# Shaping a minibinder against a CZB domain

A tyrosine sits in the middle of the surface we are looking at, on a helix lined with small hydrophobic side chains and positive charges. It belongs to our target, a CZB domain-containing protein from Cytophagales.

Here is the target: MDKIAKQDLIHAKAKHYVFKSKLRAYLEGSTEVSEAILADHNACVLGKWINEVGKVKYDRYTEIAELDTIHQRIHSTAREIIELKKKGEQKAIEAKMTTVNKIGGEIIEKIDELSDRLSEGTI

And here is our starting minibinder, 88 residues long: MMTKKEMIKRMRKLIKILKRLRKQGKNIDKLIEKAEEMSEVLEEFMEITDETGEGLTKEEEELLEEQFEVFELNFKFLGKKDKKKKKQ

Predicted structure:
């Protein structure tokens, strides 16, 4: 896998981890985290990467469309968490955070699958 | 601003401290998981920059700074939240 592709994929992972960290900080009461970047997958830095890098450079790999779908699911779950926080439903938030962690694992796994595809080329 | 090697060293040290706190019964599994995720990312950046002679892009520097900042905030709050009963 060439260096530019490796950089692209590690940027995607880092952007996902930024999202997870910001969601936790939001739940802890941070005022620095915008609800918009948590709720809207297109406002999220990983969402921007998917649209501007993934779909531009790697659209021929189905893993990009799959990543986009999985990423939309984590933001749908984040929207539910935002609503639960506004209602003060703390136990329900923890259950939804378990779902966030599971979907986050799927995001990382999909990025790793794309990495494997790129390391083999189109073989 | 830290060098790439200092960031990795700092992350490994934080992971070791968090594992010690878990041995003492603290509930820090989510922070350990995040520290390991950040360490993986940092090591991958280091591999790329070592091959290129070391240019992190401005975007990469901002991503790393942001991850460290948010993680350190959560790490400090772990001490306070876990001891919400204060110093006992």
């Amino acid at each position: 896998m060439d260096k530019i592709a490796k950089q692209d994929l590690i940027h995607a992972k880092a952007k996902h981890y930024v999202f997870k960290s910001k969601l936790r900080a939001y739940l802890e009461g941070s005022t620095e985290v915008s609800e918009a970047i948590l709720a809207d997958h297109n406002a999220c830095v990983l969402g921007k990467w998917i649209n501007e890098v993934g779909k531009v450079k790697y659209d021929r790999y189905t893993e990009i469309a799959e990543l986009d779908t999985i990423h939309q699911r984590i933001h749908s779950t984040a929207r539910e968490i935002i609503e639960l926080k506004k209602k003060g439903e703390q136990k329900a938030i923890e259950a939804k955070m378990t779902t966030v962690n599971k979907i986050g694992g799927e995001i990382i796994e999909k990025i790793d699958e794309l990495s494997d595809r790129l390391s083999e080329g189109t073989i | 601003m830290m060098t790439k090697k200092e960031m990795i060293k700092r992350m490994r040290k934080l992971i070791k401290i968090l594992k010690r706190l878990r041995k003492q019964g603290k509930n820090i599994d989510k922070l350990i998981e995040k520290a390991e995720e950040m360490s993986e990312v940092l090591e991958e950046f280091m591999e790329i920059t070592d091959e290129t002679g070391e240019g992190l892009t401005k975007e990469e520097e901002e991503l790393l700074e942001e991850q460290f900042e948010v993680f350190e905030l959560n790490f400090k709050f772990l001490g306070k939240k876990d001891k919400k009963k204060k110093k006992q």

That tyrosine is the target's Tyr17, and the binder lays its helices 2 and 3 along this face. All the structures and binding effects we discuss are computed, and none is measured. Each variant makes one or more swaps in the binder, starting from the running best.

## Variant 1

We begin on helix 2 with p.Glu33Asp, which the calculation disfavors. Binder Glu33 forms a salt bridge with target Lys20, and with aspartate there is no reliable pose. The charge is unchanged, so the shorter reach may be responsible.

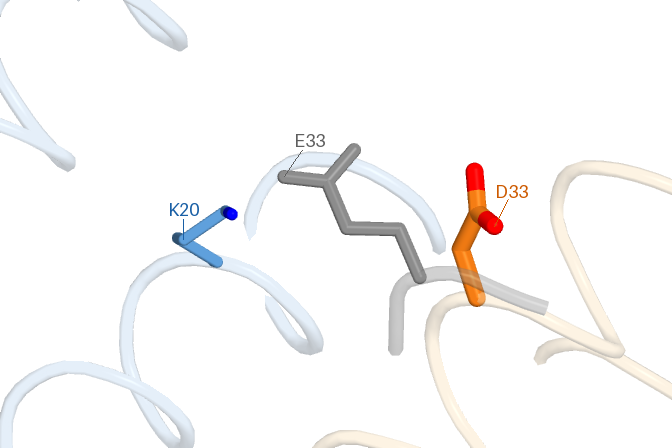
The p.Glu33Asp swap is shown by target Lys20, with the old side chain gray, the new one orange and the target blue. Only one of the repeated predictions is pictured each time, with dashes for its possible hydrogen bonds; the text goes by what most predictions agree on, which may be fewer bonds.

## Variant 2

On helix 3, p.Glu66Gln is also disfavored. The glutamate rests against target Val18 and pairs with target Lys22, while the variant cannot be placed with confidence. Glutamine is similar in size but neutral, suggesting that the charge matters.

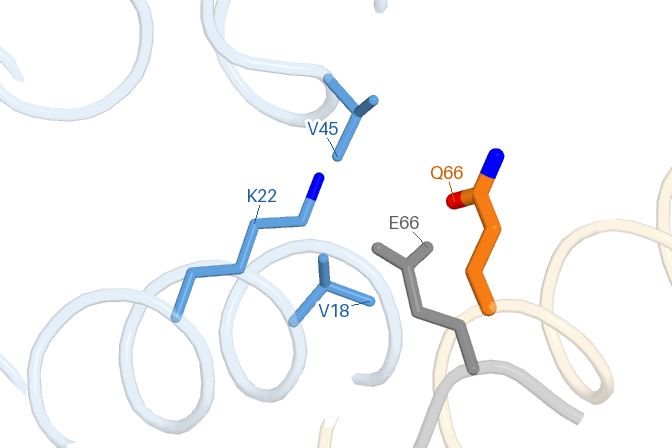
Here is p.Glu66Gln with target Val18, Lys22 and Val45.

## Variant 3

Combine p.Glu44Arg, p.Glu59Asp and p.Asn74Glu, and the calculation disfavors the result. Binder Glu44 and Glu59 originally pair with target Lys13 and Lys15, while binder Asn74 only grazes the surface. Arginine may be repelled by Lys13, but without a dependable pose or separate tests we cannot assign blame.

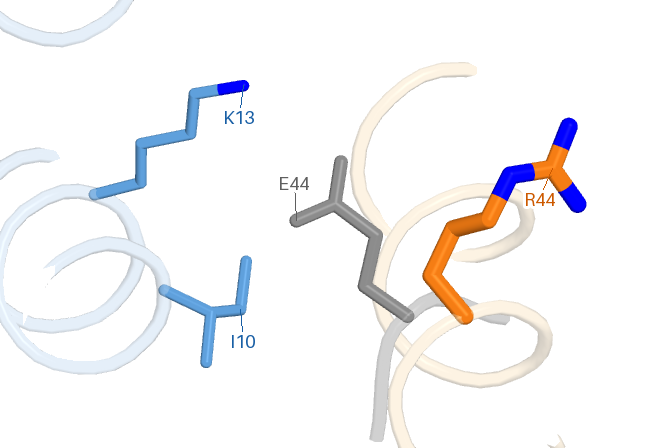
The p.Glu44Arg swap is overlaid on the earlier pose, beside target Ile10 and Lys13.

## Variant 4

The set p.Glu37Tyr, p.Glu51Ser and p.Glu59Arg is disfavored. These glutamates contact target Tyr17 and Lys20, Lys3, and Lys15, respectively, and the variant finds no convincing placement. Removing acids opposite so many lysines is a plausible cause.

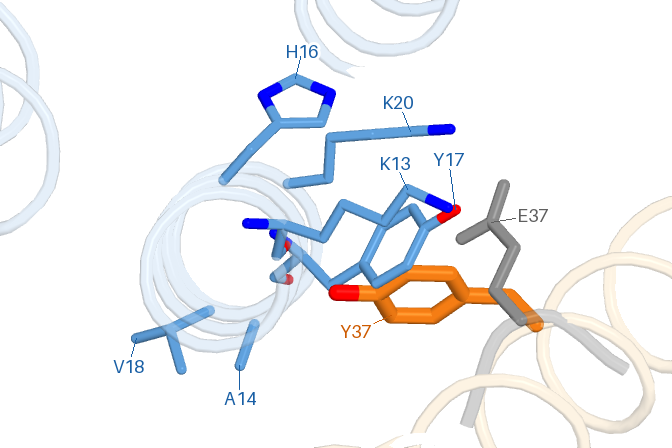
Laid onto the earlier pose, p.Glu37Tyr appears among target residues including Lys13, Tyr17 and Lys20.

## Variant 5

Next comes p.Lys34Glu on helix 2, and the calculation favors it. The lysine sits near the like charge of target Lys20, whereas glutamate forms a salt bridge with target Arg24. Trading repulsion for attraction probably explains the gain. This becomes our running best.

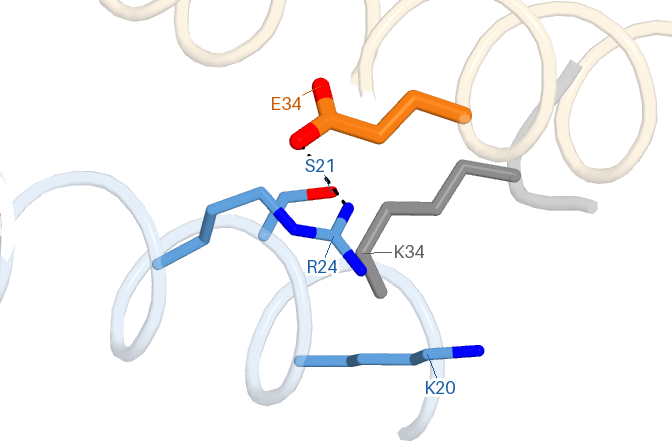
Target Lys20, Ser21 and Arg24 accompany p.Lys34Glu.

## Variant 6

At the end of helix 2, p.Thr52Met is strongly disfavored. Threonine lies against target Lys3, and methionine leaves the pose uncertain. The longer side chain may not fit, though the contacts do not explain so large a penalty.

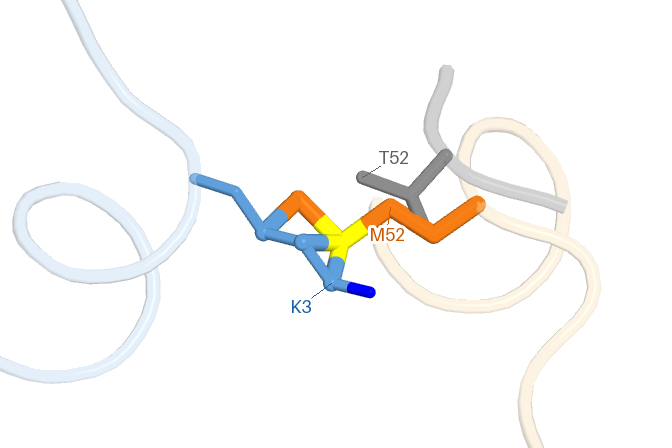
This view shows p.Thr52Met and target Lys3.

## Variant 7

Together, p.Glu34Asp, p.Gln67Tyr and p.Asn74Glu are strongly favored, and all are carried forward. Binder Asp34 now bridges to target Lys20 as well as Arg24. On helix 3, Tyr67 packs against target Tyr17 and Val18, which glutamine hardly reaches. Binder Glu74 hydrogen-bonds to target Ser21 and adds a salt bridge to Arg24.

A ring on the hydrophobic patch and acids beside the bases both make chemical sense, but we cannot divide the credit. Notice that p.Asn74Glu also appears in the disfavored variant 3.

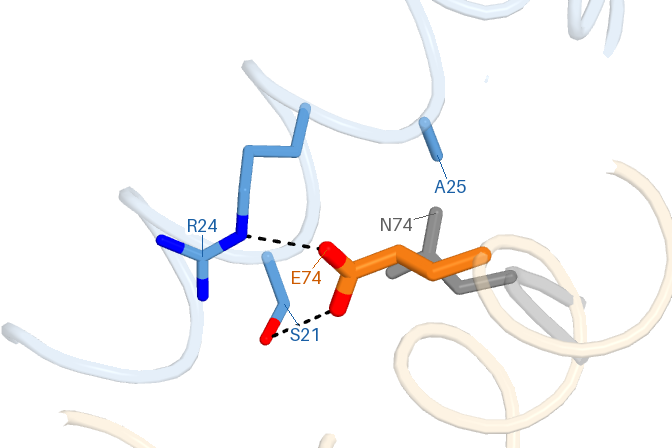
We see p.Asn74Glu beside target Ser21, Arg24 and Ala25.

## Variant 8

With p.Leu31Lys, p.Tyr67Met and p.Leu78Asp, the design is heavily disfavored. Binder Lys31 gains a salt bridge to target Glu28, but Met67 touches target Ala14 in place of Tyr17 and Val18. Losing the ring's packing may be costly. Position 78 has no lasting target contact either way, so aspartate there might instead disturb the binder's own fold.

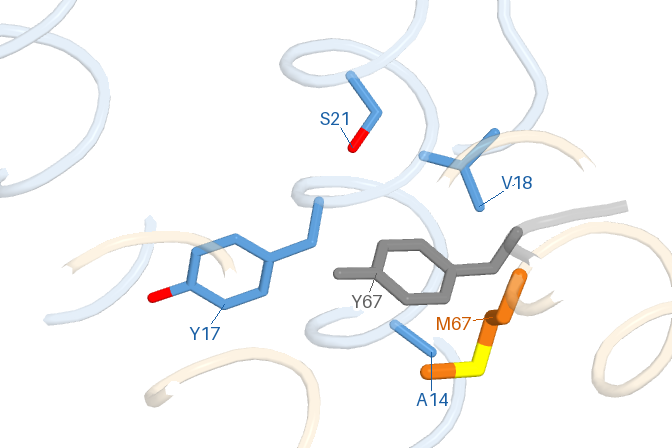
Around p.Tyr67Met are target Ala14, Tyr17, Val18 and Ser21.

## Variant 9

The swaps p.Leu31Ile, p.Phe45Tyr and p.Glu74Lys leave the prediction essentially unchanged, so the running best stays. Ile31 still touches target Arg24, and Tyr45 keeps target Ile10 while exchanging His11 for Gln7. Lys74 loses the polar bonds to target Ser21 and Arg24, which suggests they are dispensable unless other changes compensate.

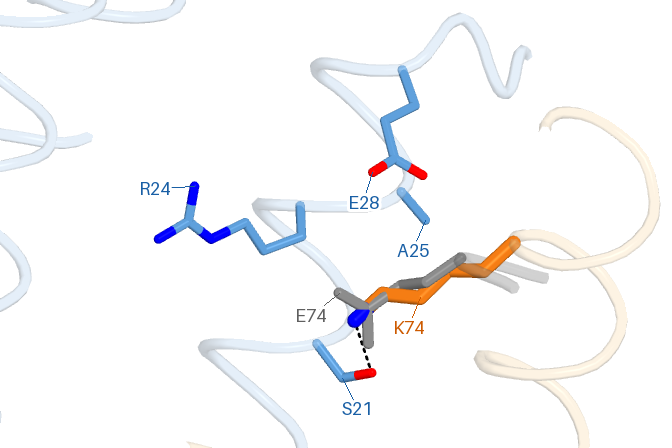
Here p.Glu74Lys is drawn with target Ser21, Arg24, Ala25 and Glu28.

## Variant 10

Back on helix 2, p.Met38Trp is strongly disfavored by the calculation. Tryptophan keeps methionine's contacts with target Ala14 and Tyr17 and adds Val18, but binder Asp34 stops packing against target Tyr17 and Lys20. The bulky ring may be displacing its neighbors, so an added contact need not mean a better fit.

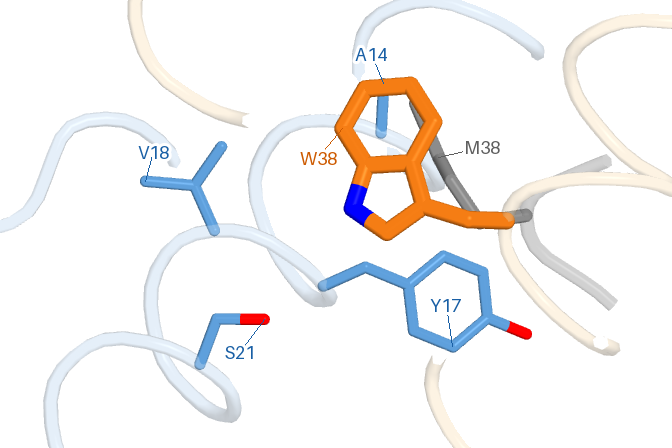
Target Ala14, Tyr17, Val18 and Ser21 frame p.Met38Trp.

## Variant 11

Pairing p.Ala35Met with p.Phe77Tyr is favored, and both join the running best. Tyr77, on helix 3, keeps the ring against target Glu28, Gly29 and Ser30 and adds a hydrogen bond to Glu32 in the target's loop. Position 35 makes no persistent target contact before or after, though methionine could help the binder pack internally. Either swap may contribute.

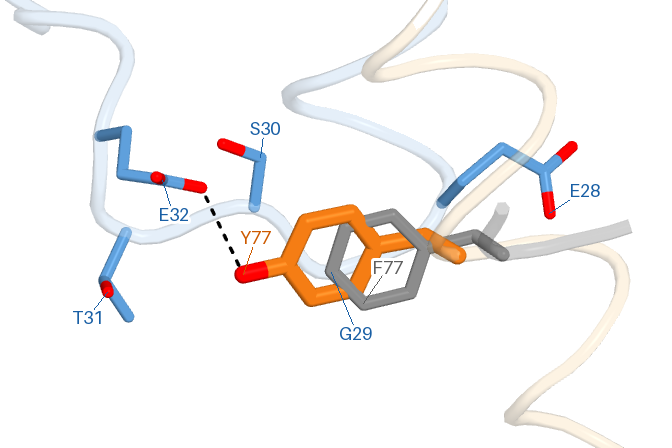
The p.Phe77Tyr swap appears with target residues Glu28 through Glu32.

## Variant 12

The calculation disfavors p.Leu73Ile, on helix 3. Both side chains touch target Glu32, but neighboring binder Glu74 loses target Ser21 while gaining a bridge to Arg24, and binder Glu33 loses its own bridge to that arginine. Isoleucine branches closer to the backbone and may shift the helix.

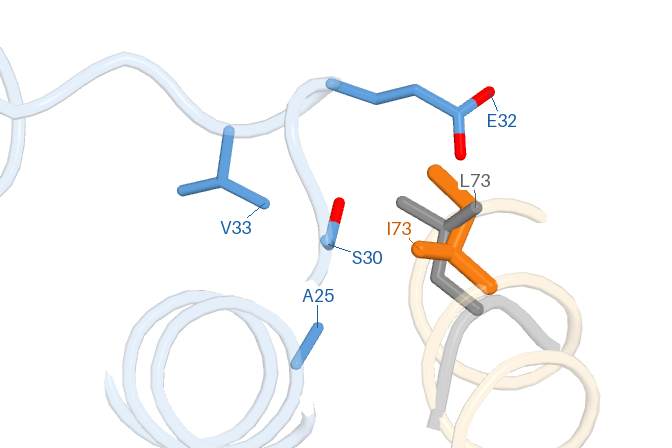
This is p.Leu73Ile near target Ala25, Ser30, Glu32 and Val33.

## Variant 13

Taken together, p.Glu37Arg, p.Glu44Asp and p.Glu66Phe are disfavored by a wide margin. The glutamates' salt bridges to target Lys20, Lys13 and Lys22 all disappear, although Arg37 still touches target Tyr17 and Phe66 touches target Val18. Poorer charge matching is the likely reason, in line with variant 2.

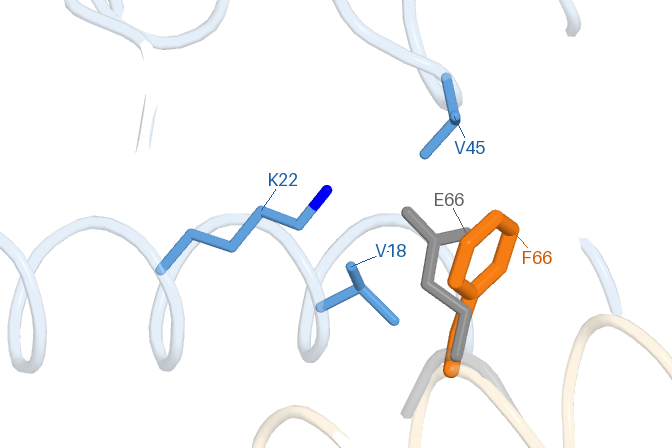
We see p.Glu66Phe with target Val18, Lys22 and Val45.

## Variant 14

Now p.Glu37Asn, p.Glu44Ser and p.Tyr77Phe come out about level with the running best, and are not kept. The bridges from these positions to target Lys20 and Lys13 go, as does the hydrogen bond to target Glu32. Most packing survives, and binder Glu40 picks up target Lys13 and Tyr17, perhaps compensating. Neutral residues thus seem tolerable at 37 and 44.

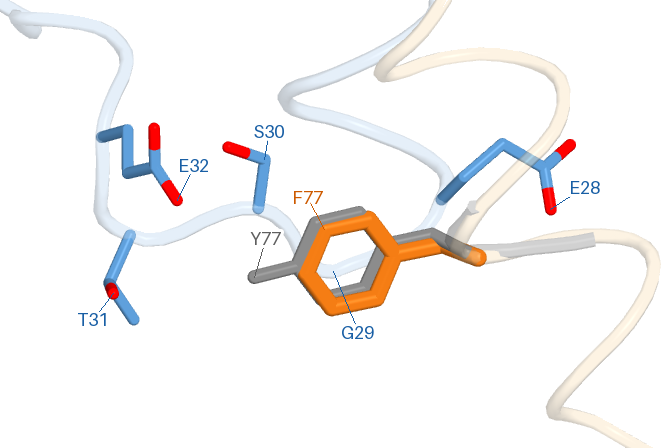
Target Glu28 through Glu32 are drawn beside p.Tyr77Phe.

## Variant 15

On its own, p.Phe45Met in helix 2 is disfavored. Phenylalanine covers target Ile10 and His11, while methionine reaches only Ile10. Tyrosine also gives up His11 in variant 9 without a net penalty, so the aromatic ring itself may be what counts.

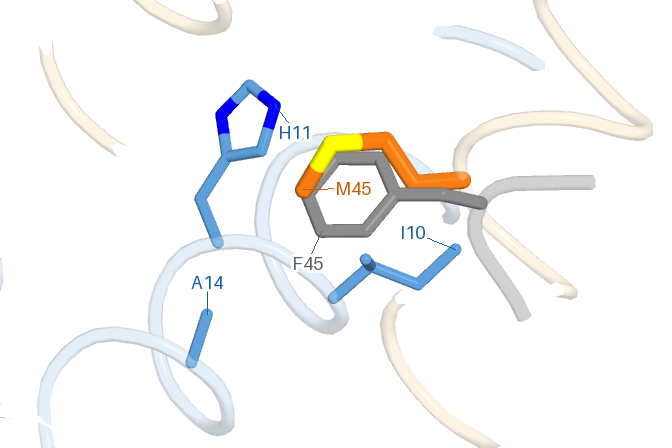
Here p.Phe45Met sits by target Ile10, His11 and Ala14.

## Variant 16

For p.Lys30Asp, p.Tyr67Gly and p.Val70Ala, the calculation is strongly unfavorable. Asp30 replaces a like-charge encounter with target Arg24 by a salt bridge. However, Gly67 and Ala70 largely withdraw from target Tyr17, Val18, Ser21 and Lys22. The lost packing probably outweighs the new bridge, and glycine may also loosen helix 3.

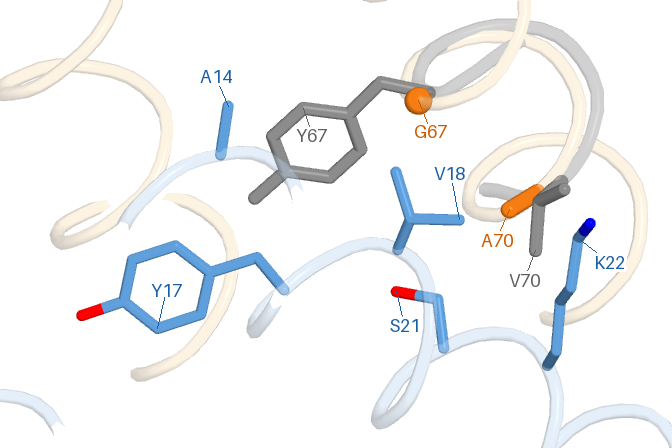
Both p.Val70Ala and p.Tyr67Gly appear with target Ala14, Tyr17, Val18, Ser21 and Lys22.

## Variant 17

Alone, p.Val70Ala is neither favored nor disfavored, and valine stays. Alanine gives up target Ser21 but still contacts Lys22. This points to the other swaps, or their combination with this one, for the penalty in variant 16, with p.Tyr67Gly the likeliest suspect.

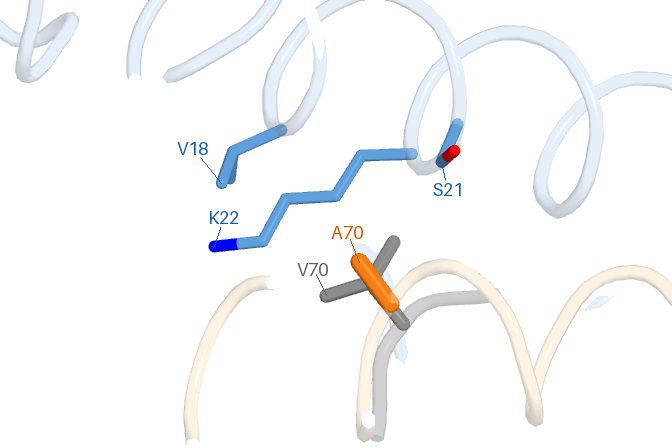
This view shows p.Val70Ala with target Val18, Ser21 and Lys22.

## Variant 18

The combination of p.Glu40Lys, p.Ile48His and p.Glu60Ser is favored and becomes the running best. His48, on helix 2, retains isoleucine's packing against target Lys6, Gln7 and Ile10 and adds a hydrogen bond to the backbone of target Lys3. Ser60, on helix 3, preserves the hydrogen bonds to target Gln7 and His11, and binder Thr57 gains one to Gln7. Position 40 goes from brushing target Tyr17 to no stable contact. The richer hydrogen bonding may explain the gain, but no swap is tested alone.

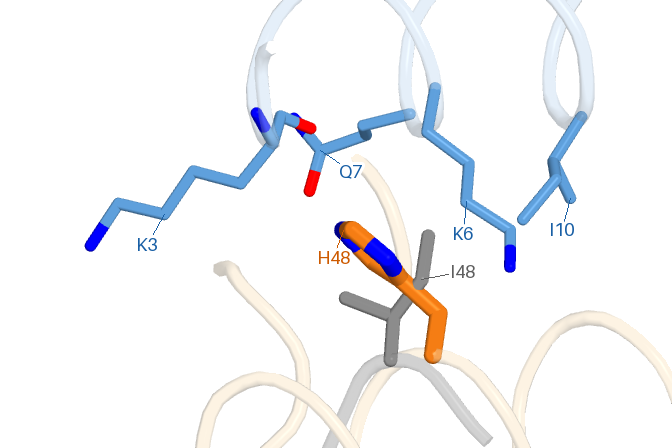
Target Lys3, Lys6, Gln7 and Ile10 surround p.Ile48His.

## What this target wants

Our overall best is variant 18, which the calculation strongly favors over the start. It carries p.Lys34Asp, p.Ala35Met, p.Glu40Lys, p.Ile48His, p.Glu60Ser, p.Gln67Tyr, p.Asn74Glu and p.Phe77Tyr, and its interface is predicted with confidence.

Here is its sequence: MMTKKEMIKRMRKLIKILKRLRKQGKNIDKLIEDMEEMSKVLEEFMEHTDETGEGLTKESEELLEEYFEVFELEFKYLGKKDKKKKKQ

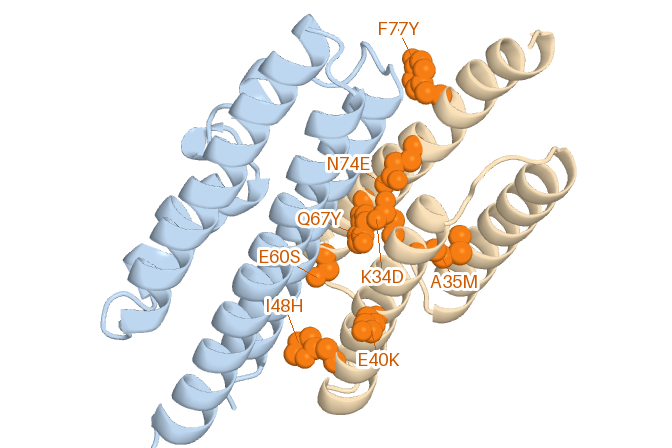
The whole final complex has the target in pale blue and the binder in pale orange, with side chains that differ from the start as orange spheres.

So what should you take away? The predictions favor well-placed acids on the binder: aspartate or glutamate at 34 and glutamate at 33, facing the target's Lys20 and Arg24 region, and glutamate at 66, facing target Lys22. The acids at 37, 44 and 74 look more negotiable.

They also favor aromatic rings at binder position 45, against target Ile10, and at 67, against target Tyr17 and Val18. Toward the ends of the interface, the favored designs place hydrogen-bonding side chains at 48, 60 and 77, although that evidence comes from combined swaps.

Finally, the predictions argue against lysine at 34, shortening Glu33, neutralizing Glu66 or removing the ring at 45 or 67. They also disfavor tryptophan at 38, methionine at 52 and isoleucine at 73, a reminder to match this surface in shape as well as charge.